# Fitting a minibinder to a DinB-like protein

How does a small protein hold on to a surface that is partly oily and partly polar? Our target, a DinB-like domain-containing protein from unclassified Armatimonadota, presents a largely helical site where aromatic rings and methionines lie beside histidines and charged groups. Covering the former releases water, while covering the latter costs hydration that new bonds must repay.

Our binder has 69 residues and three helices. Every structure and outcome we will see comes from computation, with nothing measured.

The target sequence: MNTFDDAVREWVSGAMSCYISDLSALTHEQLAASPAGHGRAAYDYSYEVAVVNDRIAQRMSGIEPEPWPFEGWMVCPDEYRDPEKISARVADSLEKILAAWDGLSAEDRMKPIETQNGTQYPVGMMHFASMHTMYHGGQLNLVQAMAGDLEVHWS

The starting binder: SDIIRELLEFPLDLVDDFLNMDHPDAEEISETSKEAAEFALKLLDRGEELDFDSLRRIFVRHFMDAQRR

Structure prediction before any mutation:
């Protein structure tokens, strides 16, 4: 491994670990809540983080994922609508994406992969995984901020 | 810090890869990632030290702010 490959790996691993830490700080009620009655619940976009990572891991492993399974926004299945289970689901997706990355040689990490949607690079896929995780990390932090604001205003 | 700069400059070259992810938010993620990376590069250019923790805070902050707009 080289120093850049290690940095890419650390970037993804750190983003996901911080996301999991933020998830662990929220209650079931906070994770289930639809902000303003119509926004996405944290369960739903957290499950999406896991599914996107799984799909990236498949692509890096030479497997084309099945077509995106939802028309509209992804909804967390009932089996994962539990704080410990959603965190474990996200952590499992981290293990899978890192295993797929580690399974590539240094040479293969820099080679394009042809997908149904065009050419993608393993390093580009890893960067998307970290950015998508932090994108939803911003939403998760808004849930924490709104919960704190609501508790203060309703005391 | 050469590694942090290299990491930040890499996403600026991968816009097409992001759009090819076939994700409904890919364009917003790409645009905001570029803004955050450019901001972080300016901090490095001013001689500030960045580690992975501070870098993550910058990116998460940019995504949070963009989604409030």
């Amino acid at each position: 491994m080289n120093t850049f490959d290690d940095a890419v790996r650390e970037w993804v691993s750190g983003a996901m670990s911080c996301y999991i830490s933020d998830l662990s700080a929220l209650t079931h009620e906070q994770l289930a809540a639809s902000p303003a009655g119509h926004g996405r619940a944290a369960y739903d976009y957290s499950y999406e983080v896991a599914v996107v990572n799984d799909r990236i891991a498949q692509r890096m492993s030479g497997i084309e994922p099945e077509p995106w399974p939802f028309e509209g926004w992804m909804v967390c299945p009932d089996e994962y609508r539990d704080p410990e289970k959603i965190s474990a689901r996200v952590a499992d997706s981290l293990e899978k994406i890192l295993a797929a990355w580690d399974g590539l040689s240094a040479e293969d990490r820099m080679k394009p992969i042809e997908t149904q949607n065009g050419t993608q690079y393993p390093v580009g896929m890893m960067h998307f995984a970290s950015m998508h995780t932090m994108y939803h990390g911003g939403q998760l932090n808004l849930v924490q901020a709104m919960a704190g604001d609501l508790e203060v205003h309703w005391s | 810090s050469d590694i942090i700069r290299e990491l930040l400059e890499f996403p600026l070259d991968l816009v097409d890869d992001f759009l090819n992810m076939d994700h409904p938010d890919a364009e917003e993620i790409s645009e905001t990632s570029k803004e955050a990376a450019e901001f972080a590069l300016k901090l490095l250019d001013r001689g500030e030290e960045l580690d992975f923790d501070s870098l993550r805070r910058i990116f998460v902050r940019h995504f949070m702010d963009a989604q409030r707009r």

Each trial modifies the current lead, initially this starting binder, and is compared with it. Residues belong to the binder unless I assign them to the target.

## Trial 1: p.Phe10Tyr, p.Asn20Tyr, p.Asp25His

With these three substitutions, predicted binding is about the same. In helix 1, Tyr10 keeps the old ring's contacts, while Tyr20 loses the hydrogen bonds to target Thr119 and Gln120. In helix 2, His25 still bonds to target Tyr135 and removes a negative charge near target Glu48. Gain and loss may cancel, and we keep the starting design.

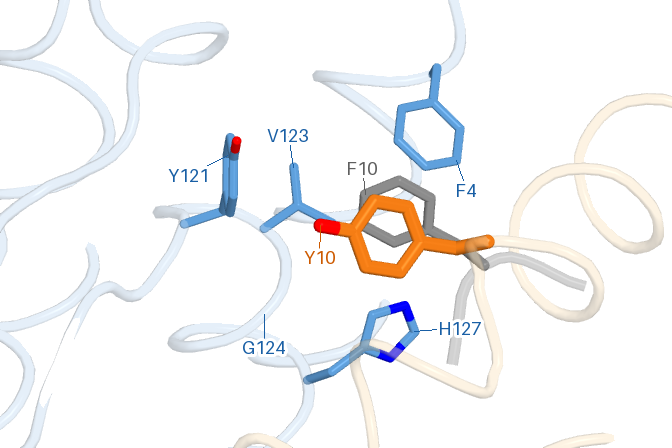
Here is p.Phe10Tyr near target Phe4, Val123 and His127, with the old side chain gray, the new one orange and target residues blue. Dashes in these pictures mark polar contacts in a single prediction; the discussion ignores those that don't recur across predictions.

## Trial 2: p.Arg56Gln

This substitution is computed to be favorable. Arg56, in helix 3, lies against target Trp11, Gly14, Cys18 and Met134, whereas glutamine touches only Cys18 and Met134. Why would less contact help? Plausibly, a neutral amide is cheaper to bury here than a charge with no partner. This variant becomes the current lead.

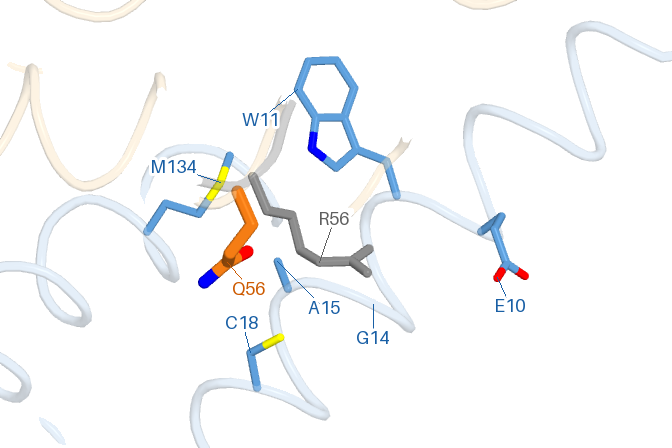
We see p.Arg56Gln beside target Trp11, Gly14, Cys18 and Met134.

## Trial 3: p.Asp53Arg

Reversing this charge leaves predicted binding essentially unchanged. Neither side chain at this helix 3 position makes lasting contact with the target, which probably explains the indifference. Asp53 stays.

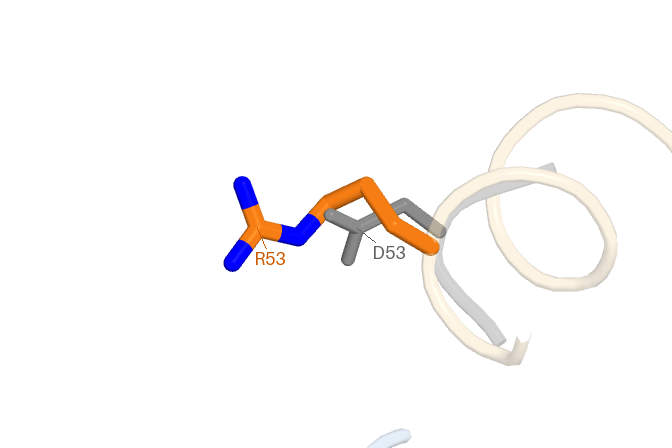
This is p.Asp53Arg, with no target residue near enough to draw.

## Trial 4: p.Phe10Glu, p.Phe18Ile, p.Pro24Leu

The combination is computed to be strongly unfavorable, and no reliable bound arrangement emerges. In the current lead, Phe10 rests on target Phe4 and Val123, Phe18 of helix 1 on target His127, Phe128 and Met131, and the loop's Pro24 on target Trp68 and Trp73. An added charge, lost rings or a looser loop could each contribute. We retain none of the three.

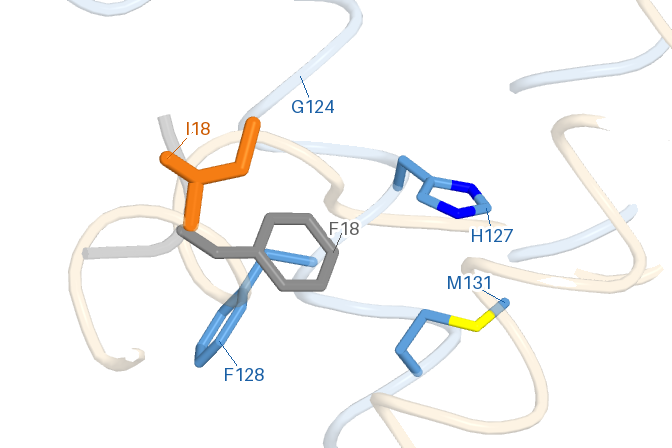
The p.Phe18Ile variant is overlaid on the earlier design's pose, near target His127, Phe128 and Met131.

## Trial 5: p.Phe10Asp, p.Met21His, p.Leu55Gln

Predicted binding is much weaker, with no trustworthy placement of the binder, so the set is dropped. Besides Phe10, it removes the loop's Met21, which touches target Ile56 and Phe128, and Leu55 of helix 3, which touches target Trp11. Making all these oily contacts polar is a likely cause, though we cannot apportion the damage.

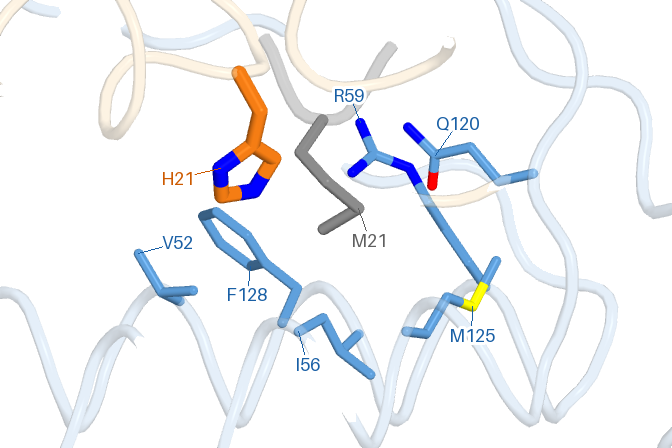
Here p.Met21His appears among target Val52, Ile56, Gln120 and Phe128.

## Trial 6: p.Gln67Glu

This substitution is computed to be roughly neutral. Near the end of helix 3, Gln67 hydrogen-bonds to target Gln139 and the backbone of target Tyr135. Glutamate lacks the amide donor and simply rests against target Gln139 and Leu142. Those bonds apparently add little, perhaps because water competes at this edge. The current lead stands.

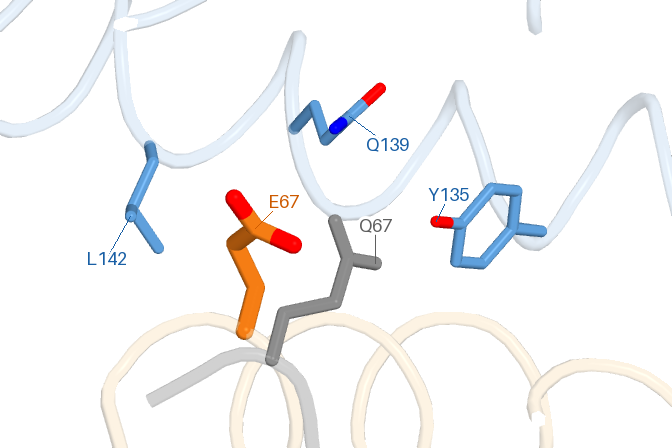
We see p.Gln67Glu beside target Tyr135, Gln139 and Leu142.

## Trial 7: p.Leu7Lys

This single substitution makes predicted binding far weaker. Leu7, in helix 1, nestles among target Phe4, Ala7, Val8 and Trp11. Lysine keeps most of these neighbors and even hydrogen-bonds to target His127, but that seems poor payment for bringing a charge into a hydrophobic patch. We keep leucine.

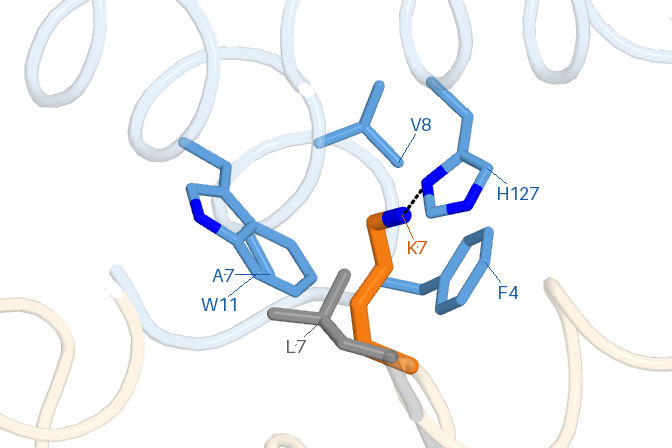
This is p.Leu7Lys among target Phe4, Ala7, Val8, Trp11 and His127.

## Trial 8: p.Phe10Tyr

Taken alone, p.Phe10Tyr makes no clear difference to predicted binding. Tyrosine preserves the contacts with target Phe4 and Val123 and also reaches target His127. There seems to be room for the hydroxyl but no reward, and it is not adopted.

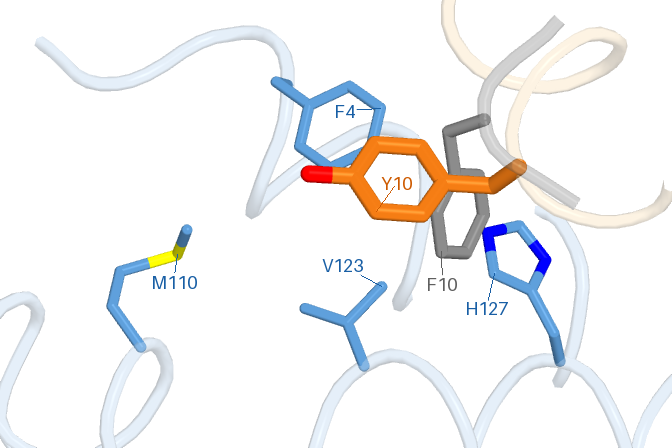
Here p.Phe10Tyr sits near target Phe4, Val123 and His127.

## Trial 9: p.Ala26Phe

Predicted binding holds about level. Ala26, in helix 2, has no consistent partner, while phenylalanine reaches target Phe128. However, the binder shifts: Leu12 gains target Phe128 and Met131 as Pro11 and Phe18 lose target His127. The ring appears to trade one fit for another, and we stay with alanine.

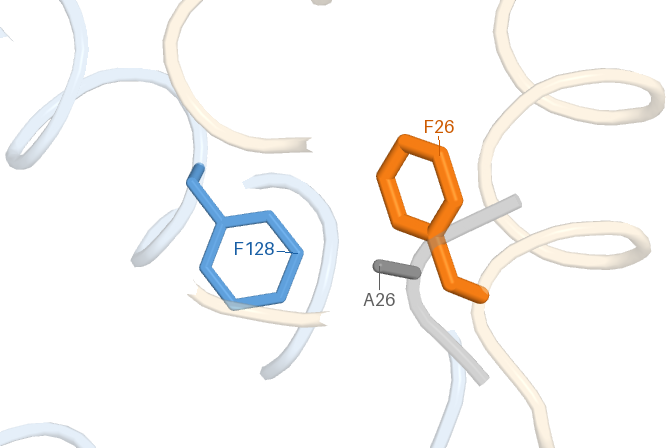
We see p.Ala26Phe next to target Phe128.

## Trial 10: p.Asn20Lys, p.His23Ser, p.Met64Ala

Together these are computed to be about neutral. Lys20 maintains bonding to the target loop around Gln120. Ser23, in the binder's loop, forfeits hydrogen bonds to target Glu48 and His132, and Ala64 in helix 3 loses target Leu142. A new salt bridge from Asp22 to target Arg55 may compensate. Nothing is carried forward.

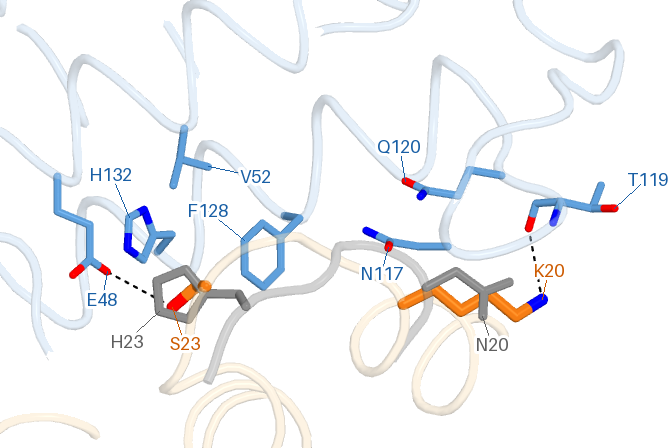
Here are p.Asn20Lys and p.His23Ser, with target Glu48, Asn117, Gln120 and His132.

## Trial 11: p.Leu55Ala

Shortening this side chain is computed to be unfavorable. Alanine still touches target Trp11, but a methyl group presumably covers the broad indole less well than leucine does. Fresh contacts from Ile3 and Gln56 do not make up the difference, so Leu55 remains.

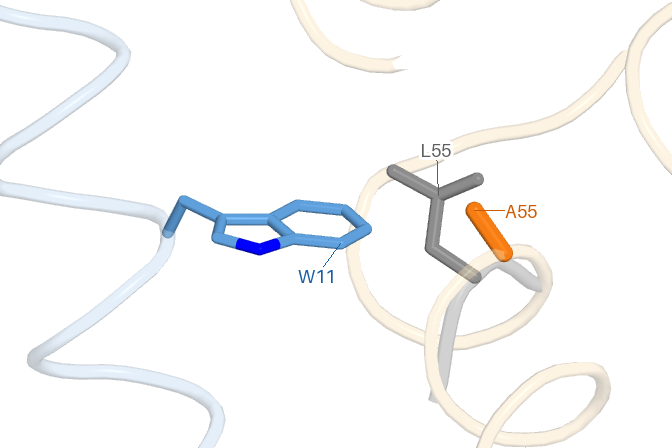
This is p.Leu55Ala against target Trp11.

## Trial 12: p.Ile3Asn, p.Asn20Ser, p.His23Tyr

For this trio, predicted binding is weaker. Asn3, early in helix 1, exchanges target Thr3 for target Ala7, and Ser20 loses hold of the target loop. Tyr23 keeps histidine's hydrogen bonds and adds one to target His136, while Pro11 and Phe18 slip off target His127. The losses may outweigh the new bond, but no single cause is isolated. We discard the set.

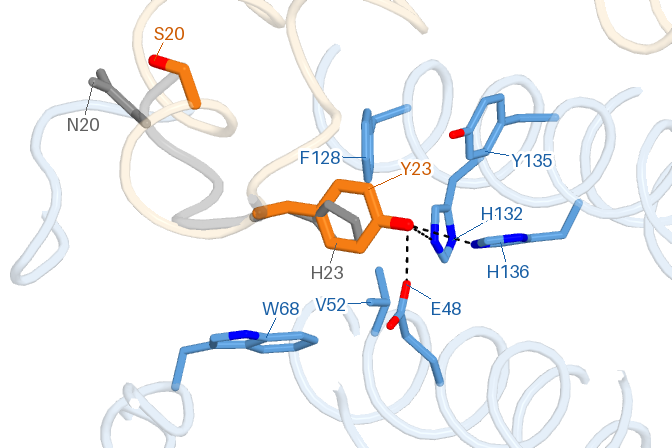
We see p.His23Tyr and p.Asn20Ser, with target Glu48, His132 and His136.

## Trial 13: p.Phe10Asn, p.Pro11Leu, p.Asp25Glu

These three substitutions are computed to be favorable. Asn10 gives up target Val123, stays against target Phe4 and hydrogen-bonds to target His127. Where Pro11 touches only His127, leucine also covers target Trp11 and Met131, and it restores a backbone NH that should suit helix 1.

The longer Glu25 remains close to target Glu48, but now forms a salt bridge with target Arg40 and moves its hydrogen bond from target Tyr135 to target His136. Each change makes chemical sense, yet the credit belongs to the group. All three join Gln56 in the current lead.

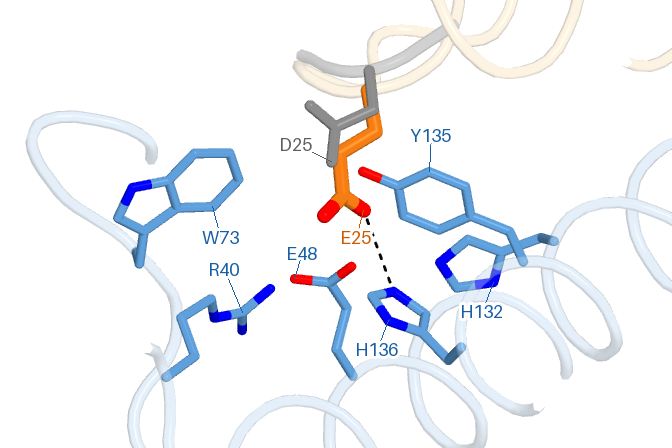
Here p.Asp25Glu lies among target Arg40, Glu48, Tyr135 and His136.

## Trial 14: p.Phe18Met, p.Phe59Val, p.Phe63His

Replacing these phenylalanines is computed to be unfavorable. Met18 keeps the same neighbors. In helix 3, Val59 no longer reaches target Trp11, and His63 swaps packing against target Met131 for a hydrogen bond to its backbone. Thinner hydrophobic cover is a reasonable explanation for the set as a whole, and all three phenylalanines stay.

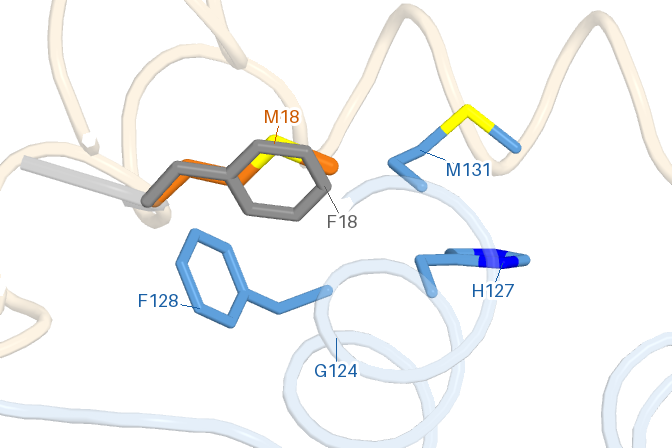
This is p.Phe18Met near target His127, Phe128 and Met131.

## Trial 15: p.Asn10Phe, p.Glu25Asp, p.Gln56Arg

Predicted binding is weaker with these reversions. Phe10 cannot make the bond to target His127, Asp25 loses the bridge to target Arg40, and Arg56 returns its charge to the vicinity of target Trp11. Leu11 remains but loses that tryptophan. Leucine alone evidently cannot sustain the accumulated gain, and we keep the current lead.

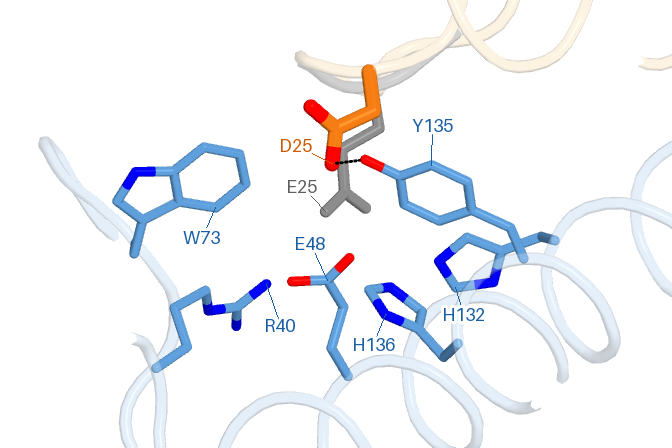
We see p.Glu25Asp among target Arg40, Glu48, Tyr135 and His136.

## Trial 16: p.Asn20Tyr

This substitution leaves predicted binding much as it is. Tyrosine loses asparagine's hydrogen bond to the backbone of target Thr119, but retains the main-chain bond to target Gln120 and leans against that residue. The exchange looks even, and Asn20 stays.

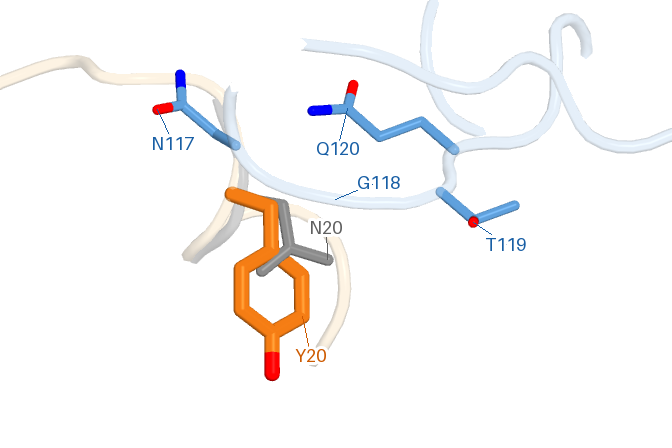
Here p.Asn20Tyr sits beside target Asn117, Thr119 and Gln120.

## What this target wants

The best design overall comes from trial 13 and carries p.Phe10Asn, p.Pro11Leu, p.Asp25Glu and p.Arg56Gln. Its predicted binding is far stronger than the starting binder's, and its interface is modelled with confidence.

The final sequence: SDIIRELLENLLDLVDDFLNMDHPEAEEISETSKEAAEFALKLLDRGEELDFDSLQRIFVRHFMDAQRR

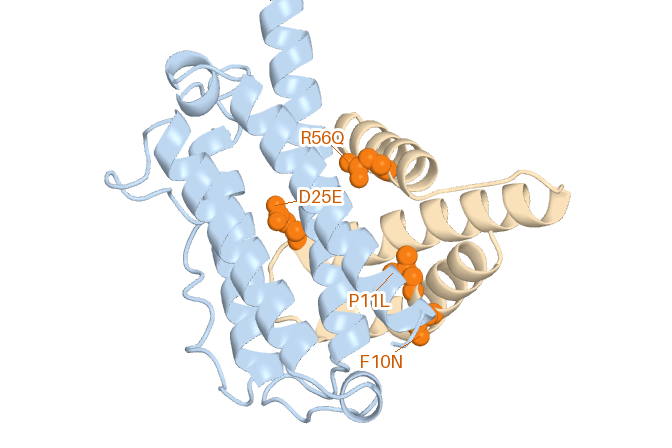
The whole final complex shows the target in pale blue, the binder in pale orange and the side chains changed from the start as orange spheres.

The predictions favor generous hydrophobic cover over target Phe4, Trp11, Phe128, Met131 and Met134. Leucines at binder positions 7 and 55 have the most direct support. Leu11, Met21 and the phenylalanines at 18, 59 and 63 also carry the interface, though they are varied only in combinations.

Among polar residues, the predictions favor neutral glutamine over arginine at 56 and, as a set with Leu11, an amide at 10 for target His127 and a glutamate at 25 long enough to reach target Arg40. Positions 20, 26, 53 and 67 tolerate some change without a computed benefit.

What they disfavor is unpaired charge on the hydrophobic face, shrinking the side chains over target Trp11, and trading a well-fitted nonpolar contact such as Leu7's for a hydrogen bond.